# Fitting a nanobody to a bleomycin resistance family protein

The site on this bleomycin resistance family protein poses a mixed chemical problem. Its strands carry aliphatic and aromatic side chains interspersed with acidic ones, and a helical stretch adds more glutamates. A binder has to cover nonpolar surface without stranding carboxylates away from water or a polar partner.

Target sequence: MTKLTGITTELMVDDMEKSIDFYREVLGFKIILSEPKSDPFFVILQNGKVDLMLYQRKQFAEEIPSFKKIPVGGSIALYIGVENITSFFDDIKSKVKIIQPLHKTGYGSVEFSCEDYNGYLLMFHEGN

Starting nanobody: EVQLVESGGGLVQAGGSLRLSCVASGIDISDTIMAWYRQPPGNERDWVATIVGVRGIYADSVKGRFTVSRDNAKNTLYLQMNSLEPEDTATYYCWDFKARIWGQGTLVTVSS

All structures and outcomes here are computed predictions, and none has been confirmed by experiment. Numbering runs sequentially along each chain and follows no antibody scheme. Every mutation is in the binder, and each mutant is made from and compared with the baseline, the best design so far.

## The CDR loops against the target's strands

Binder I33 in CDR1 rests on target I44, V52 in CDR2 rests on target M53, and K98 in CDR3 has no steady partner. Should I33→L/V52→Y/K98→N be a priority when choosing binders to make?

Result: No, predicted binding falls, and the starting design remains the baseline. The mutant cannot be placed reliably on the target, so there are no new contacts to interpret and no single mutation to blame.

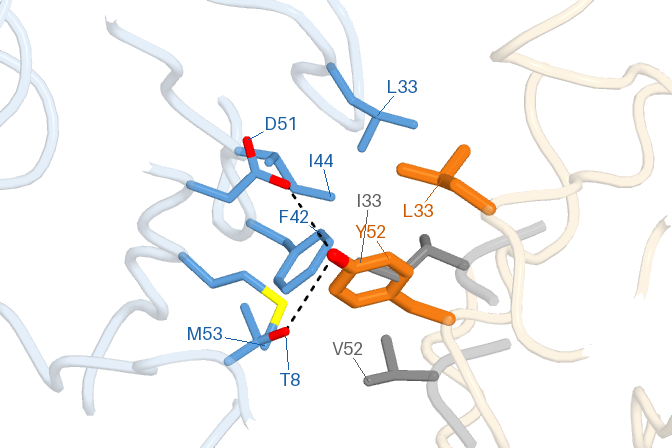
V52→Y and I33→L are shown near target L33, I44, D51 and M53, with old side chains gray, new ones orange and target residues blue. In every panel, a dashed line is a polar contact in that particular model; the text goes by what most predictions agree on, which may be fewer bonds.

Binder V52 lies against target M53, F97 lies against target I32, and G53 makes no lasting contact. Could V52→Y/G53→K/F97→K give the binder a tighter hold?

Result: Yes, the modelled hold is tighter, and this mutant becomes the baseline. Y52 keeps target M53, adds I44 and hydrogen-bonds to D51. K53 hydrogen-bonds to target T8, while K97 still leans on target I32. Binder I33 and T50 now reach target L33, and T50 replaces binder Y37 as a hydrogen-bond partner of target E35. Tyrosine plausibly suits a spot where nonpolar surface borders a carboxylate, but the credit belongs to the mutations together.

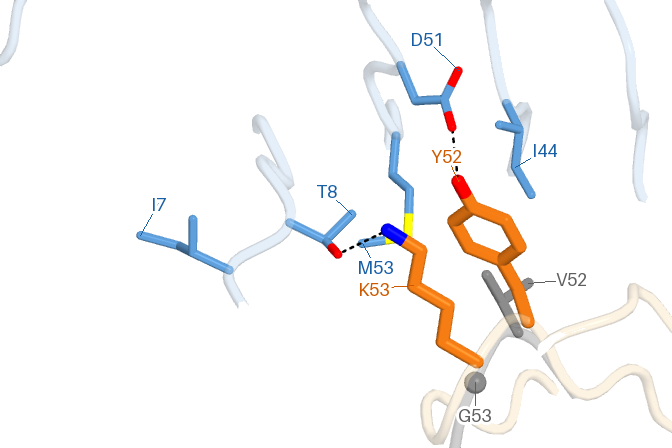
An overlay shows V52→Y and G53→K with target T8, I44, D51 and M53.

Binder V54 in CDR2 has no steady contact with the target. Is V54→G harmful or helpful?

Result: Helpful, apparently, as predicted binding rises, and G54 is carried forward. The glycine makes no steady contact either, but its neighbours adjust. Binder K53 trades its hydrogen bond to target T8 for a salt bridge with D51, and binder R55 settles against target M53. Further off, binder W47 leaves target P36. Glycine's backbone freedom may help the loop aim the flanking basic side chains.

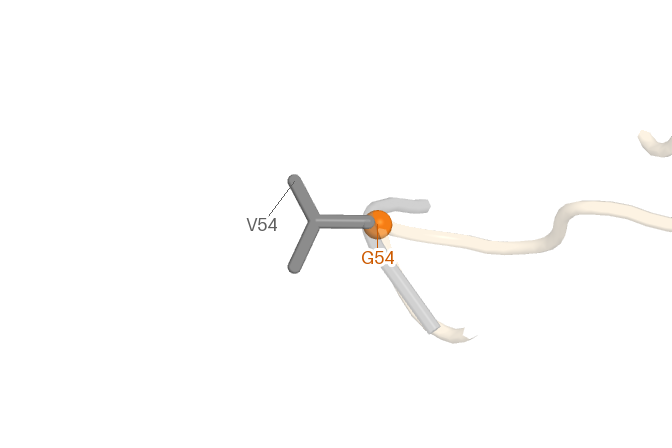
V54→G is shown, with no target residue near enough to draw.

Binder T50 touches target L33 and E35 and hydrogen-bonds to the latter. Binder Y58 only grazes target F41, as K97 now does target I32. Does T50→I/Y58→R/K97→W hurt or help binding?

Result: Neither, by prediction, so the baseline stays. I50 meets target L33 and F42 but cannot hydrogen-bond to E35, which binder Y37 picks up. R58 still grazes target F41, and W97 lies on target I32 and hydrogen-bonds to its backbone. Gains and losses may simply cancel.

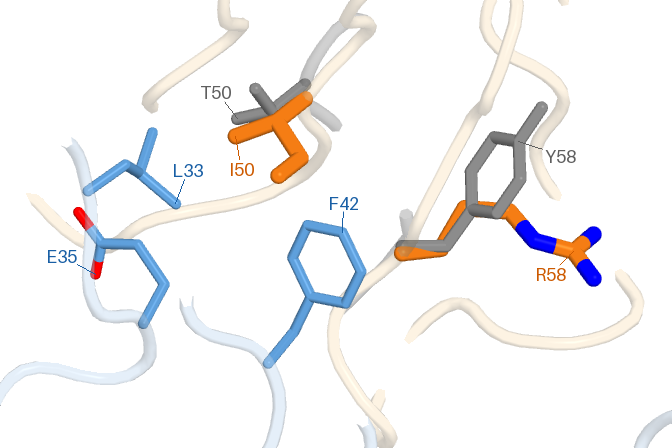
T50→I and Y58→R are shown with target L33, E35 and F42.

## The acidic patch and the nonpolar strand surface

Binder R55 in CDR2 forms salt bridges with target E10 and E63 while lying against target M53 and Y55. Does R55→K deserve priority?

Result: No, computed binding falls, and arginine stays. K55 keeps these partners and even adds target F42, so the contacts alone do not explain the loss. Arginine's broad, flat guanidinium group may span the glutamates better than lysine's compact ammonium group.

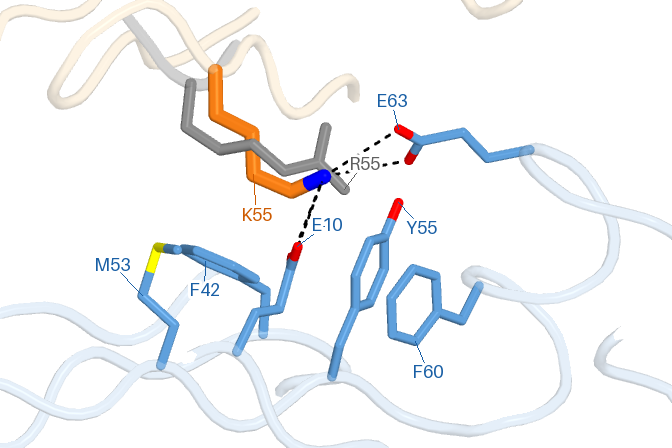
R55→K is shown among target E10, F42, M53, Y55 and E63.

Binder I33 covers target I32 and L33, while T50 touches target L33 and hydrogen-bonds to E35. Could I33→D/T50→S tighten the hold?

Result: No, the predicted hold is far looser, and the mutant is dropped. No dependable arrangement of the complex emerges. Aspartate would put a charge against nonpolar side chains, and serine lacks threonine's methyl group for packing. Either or both could be responsible.

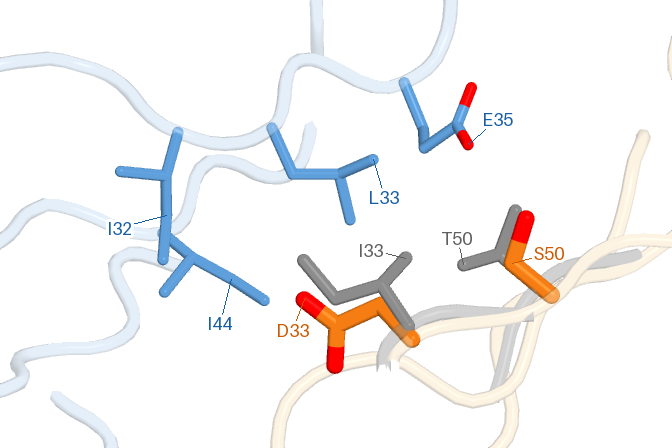
An overlay shows I33→D and T50→S with target I32, L33, E35 and I44.

## CDR1, CDR3 and the rim of the site

Neither binder T32 in CDR1 nor K98 in CDR3 touches the target consistently. Is T32→D/K98→N harmful or helpful?

Result: Helpful, the prediction suggests, and both mutations join the baseline. D32 and N98 also lack steady partners, and the only new contact is binder W47 against target P36. That does little to explain the gain, which may come indirectly through loop shape or overall charge.

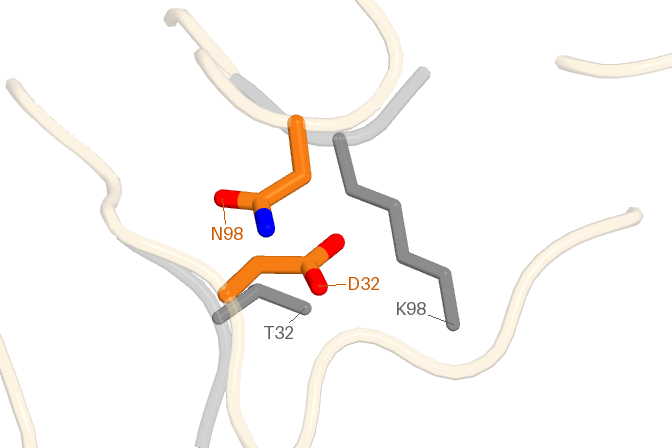
T32→D and K98→N are shown, with no target residue within drawing range.

Binder D28 has no steady partner, but K53 forms a salt bridge with target D51. Binder K97 lies along target I32 and L33 and hydrogen-bonds to the I32 backbone. Does D28→T/K53→G/K97→Y hurt or help?

Result: It hurts predicted binding greatly and is not kept. T28 and G53 make no steady contact. Y97 meets target I32 and I44 and hydrogen-bonds to D51, while binder I33 loses target L33 and binder T50 loses target E35. The missing salt bridge is a likely cause, with tyrosine's neutral hydroxyl a poor substitute, although this mutant does not isolate it.

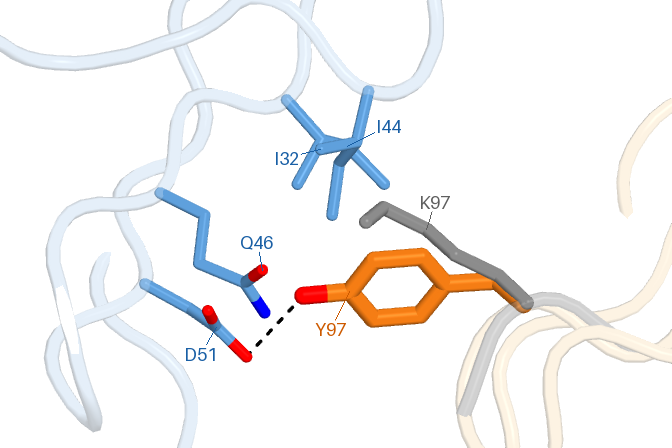
An overlay shows K97→Y with target I32, I44, Q46 and D51.

In CDR1, binder D28 and D31 make no lasting contact, and I33 sits on target I32 and L33. Should D28→T/D31→N/I33→L be prioritized?

Result: There is no particular reason to, since expected binding is about the same, and the baseline stands. T28 and N31 find no partner, and the leucine covers the same target residues as the isoleucine, as might be expected of an isomer. Target E35 now hydrogen-bonds to binder Y37 in place of W47 and T50.

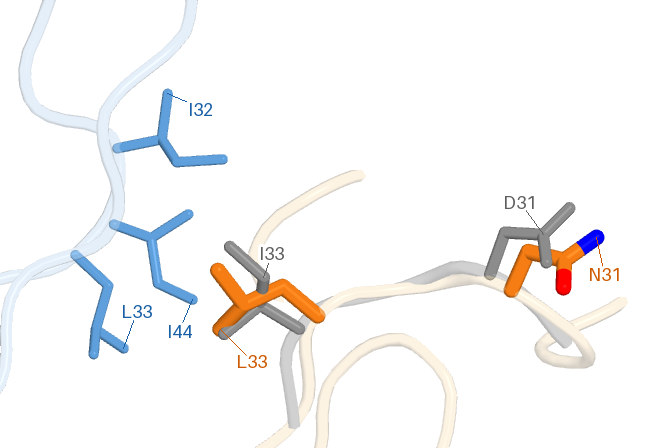
I33→L and D31→N are shown with target I32, L33 and I44.

## Along CDR2

Binder I57 nestles against the aromatic rings of target F41, F42 and Y55. Could I57→M give a tighter hold?

Result: No, the modelled hold is looser, so isoleucine stays. M57 keeps target F42 and Y55 but loses F41. A compact, branched side chain probably fills this cluster better than a flexible, linear one. Target E35 also switches partners, but the same switch came without a net penalty in the previous mutant.

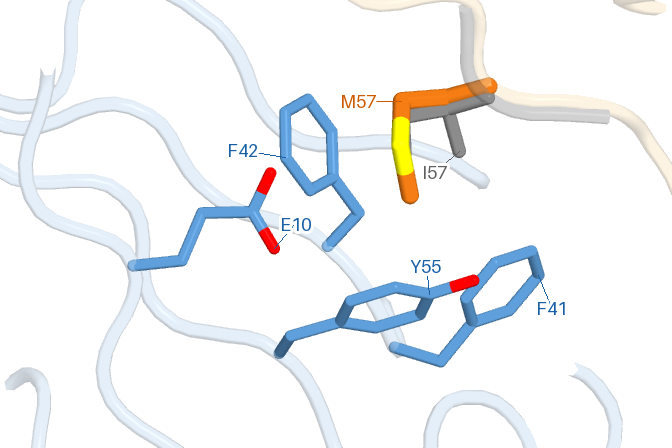
I57→M is shown with target E10, F41, F42 and Y55.

Binder T50 hydrogen-bonds to target E35, Y52 touches target I44 and hydrogen-bonds to D51, and R55 pairs with target E10 and E63. Is T50→E/Y52→V/R55→P harmful or helpful?

Result: Very harmful to predicted binding, apparently, and the baseline is unchanged. The mutant has no trustworthy position on the target. Glutamate could repel target E35, valine lacks the hydroxyl that reached target D51, and proline removes a positive charge while constraining the loop. These possible costs cannot be separated.

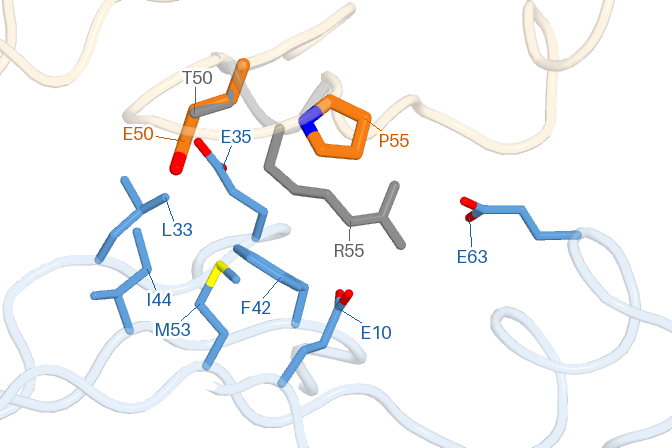
An overlay shows R55→P and T50→E with target E10, L33, E35, M53 and E63.

Binder I33 contacts target I32 and L33, K53 pairs with target D51, and R55 with target E10 and E63. Does I33→L/K53→H/R55→I hurt or help?

Result: It hurts computed binding severely and is discarded, its placement too uncertain to give contacts. Histidine is mostly uncharged at neutral pH and isoleucine is nonpolar, so the target's carboxylates probably lose their countercharges. The leucine, tolerated in an earlier combination, is a weaker suspect.

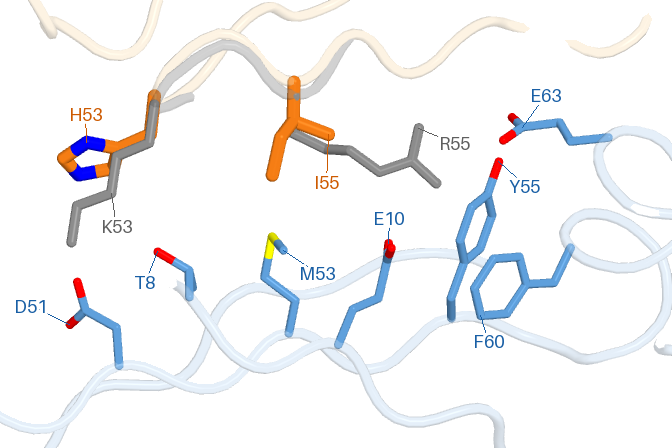
R55→I and K53→H are shown with target T8, E10, D51, M53 and E63.

Binder T50 sits against target L33 and E35, and Y52 spans target I44 and D51. Is T50→S/Y52→R worth prioritizing?

Result: No, predicted binding falls steeply, with no reliable bound arrangement, and the baseline stays. Arginine could in principle pair with target D51, but it may fit poorly where the ring met I44. Serine at binder position 50 also appeared in an earlier large loss, so it may share the blame.

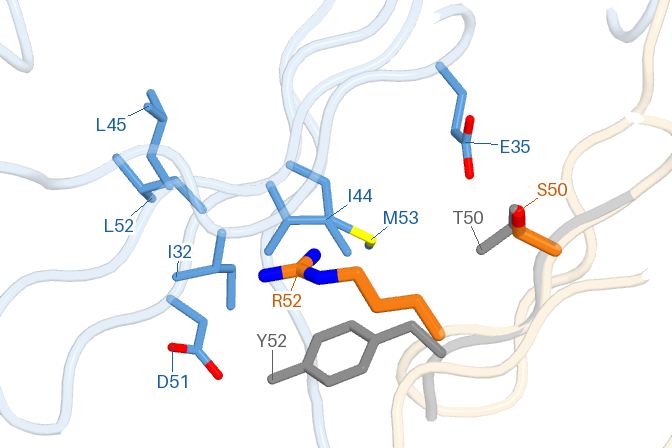
An overlay shows Y52→R and T50→S with target E35, I44, D51 and M53.

Binder Y58 only brushes target F41. Could Y58→Q strengthen the hold?

Result: No, the computed hold stays similar, and the mutation is not adopted. Q58 brushes the same ring, and binder D60 gains a hydrogen bond to target Q59. Position 58 seems too peripheral to matter much, which fits the neutral mutant that carried arginine there.

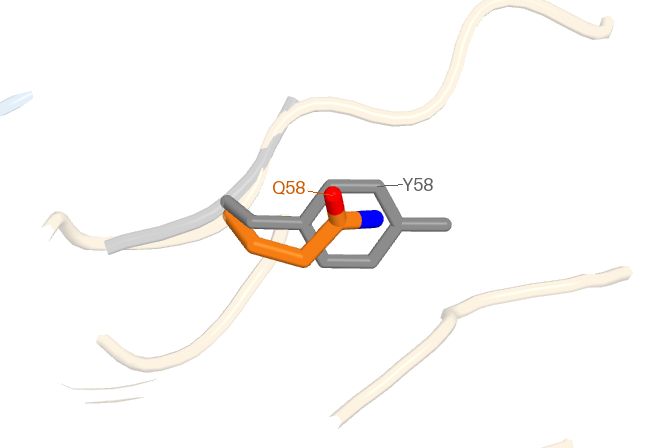
Y58→Q is shown, with no target residue close enough to include.

## Contact residues and their loop neighbours

Binder I33 rests on target I32 and L33, whereas G56 in CDR2 has no steady partner. Is I33→L/G56→L harmful or helpful?

Result: Apparently helpful, with better predicted binding, and both mutations enter the baseline. Binder L33 reaches target I44 as well as I32 and L33, while binder L56 makes no steady contact. Binder Y37 takes over hydrogen bonding to target E35 from W47 and T50, and binder D60 hydrogen-bonds to target Q59. Wider nonpolar coverage may contribute, but earlier mutants with I33→L brought no gain, so L56 may matter by shaping CDR2.

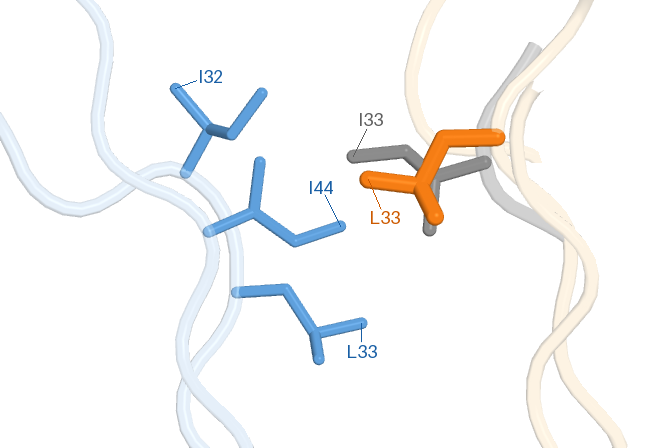
I33→L is shown against target I32, L33 and I44.

Binder D28 in CDR1 still has no lasting contact with the target. Does D28→T alone hurt or help?

Result: Neither, as modelled, and D28 is retained. Threonine finds no partner either, which suggests that this charge plays little part at the interface.

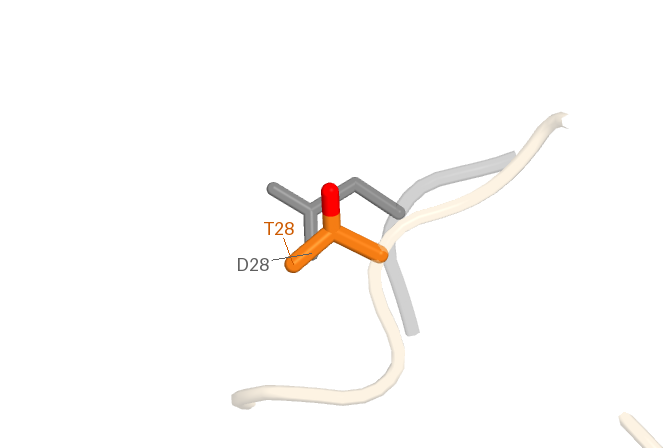
D28→T is shown, with the target too distant to draw.

Binder R55 lies against target E10 and M53 and forms salt bridges with E10 and E63. Should R55→Y be a priority?

Result: No, expected binding drops sharply, and arginine remains. The tyrosine hydrogen-bonds to target E10 and touches F42 and M53, but the salt bridges are gone, and binder L33 slips off target I44. Since lysine cost less on an earlier baseline, this spot appears to need a positive charge first and arginine's shape second.

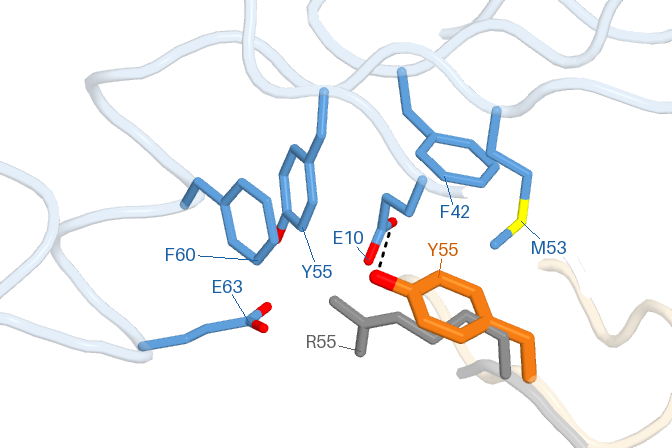
Binder R55→Y is shown among target E10, F42, M53, Y55 and E63.

Binder D28 lacks a partner, and K97 leans on target I32. Could D28→T/K97→Y tighten the hold?

Result: No, the predicted hold is much the same, and the baseline stands. T28 makes no steady contact, and Y97 simply takes over the packing on target I32. These mutations accompanied K53→G in an earlier large loss, so the removal of binder K53 now looks the likelier cause of that loss, though the baselines differ.

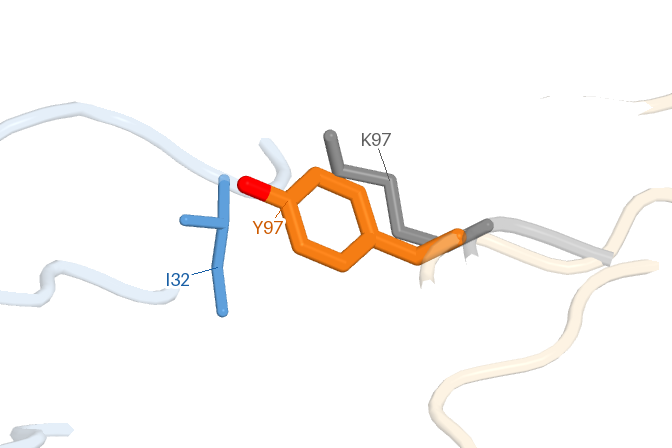
K97→Y is shown beside target I32.

Binder D31 in CDR1 makes no consistent contact. Is D31→N harmful or helpful?

Result: Neither, apparently, with computed binding about level, so D31 stays. Asparagine has a similar shape and is equally unengaged, which probably explains why the lost charge matters so little.

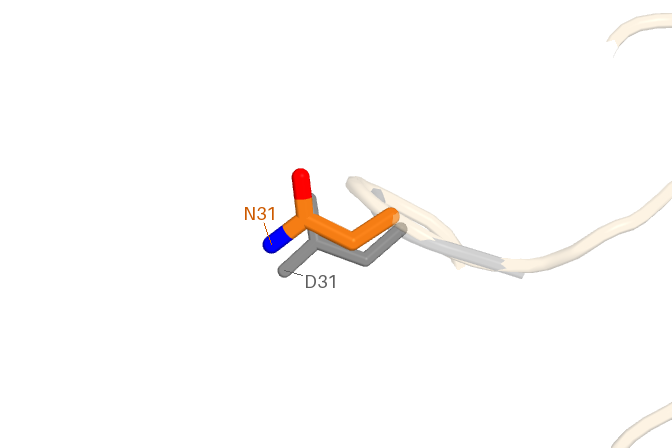
D31→N is shown, with no target residue nearby to draw.

## The interface as a whole

The best design overall carries T32→D/I33→L/V52→Y/G53→K/V54→G/G56→L/F97→K/K98→N. It is predicted to bind far better than the starting nanobody, and its interface is modelled with confidence. It contains every mutation of the unfavorable first mutant, a reminder that a combination's outcome need not hold in another background.

Final sequence: EVQLVESGGGLVQAGGSLRLSCVASGIDISDDLMAWYRQPPGNERDWVATIYKGRLIYADSVKGRFTVSRDNAKNTLYLQMNSLEPEDTATYYCWDKNARIWGQGTLVTVSS

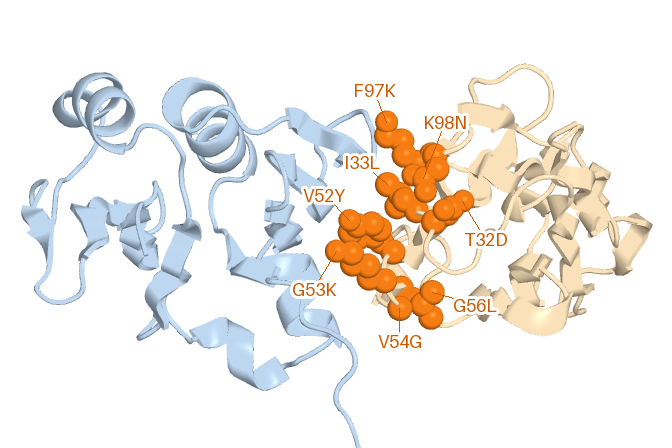
The whole final complex is shown with the target pale blue, the binder pale orange and the side chains that differ from the start as orange spheres.

The predictions favor a CDR2 that answers the target's carboxylates while covering the nonpolar surface beside them. That means arginine at binder position 55 for target E10 and E63, lysine at 53 for target D51, tyrosine at 52 for target I44 and D51, and isoleucine at 57 for the aromatic cluster, with glycine at 54 within the loop. Single mutations support the choices at 54, 55 and 57, whereas those at 52 and 53 rest on combinations.

Around this core, the favored designs put leucine or isoleucine at binder position 33 against target I32 and L33, and threonine at 50, where isoleucine is tolerated in one combination. The binder's framework supplies Y37 and W47 around target E35 and K63 against target E62, though none of these is varied. Binder positions 28, 31, 58 and 97 appear permissive.

The predictions argue against replacing binder R55, even with lysine, against methionine at 57, and probably against removing the charge at 53. Acidic residues at binder positions 33 or 50, serine at 50 and loss of the tyrosine at 52 are also best avoided, although each is implicated only alongside other mutations.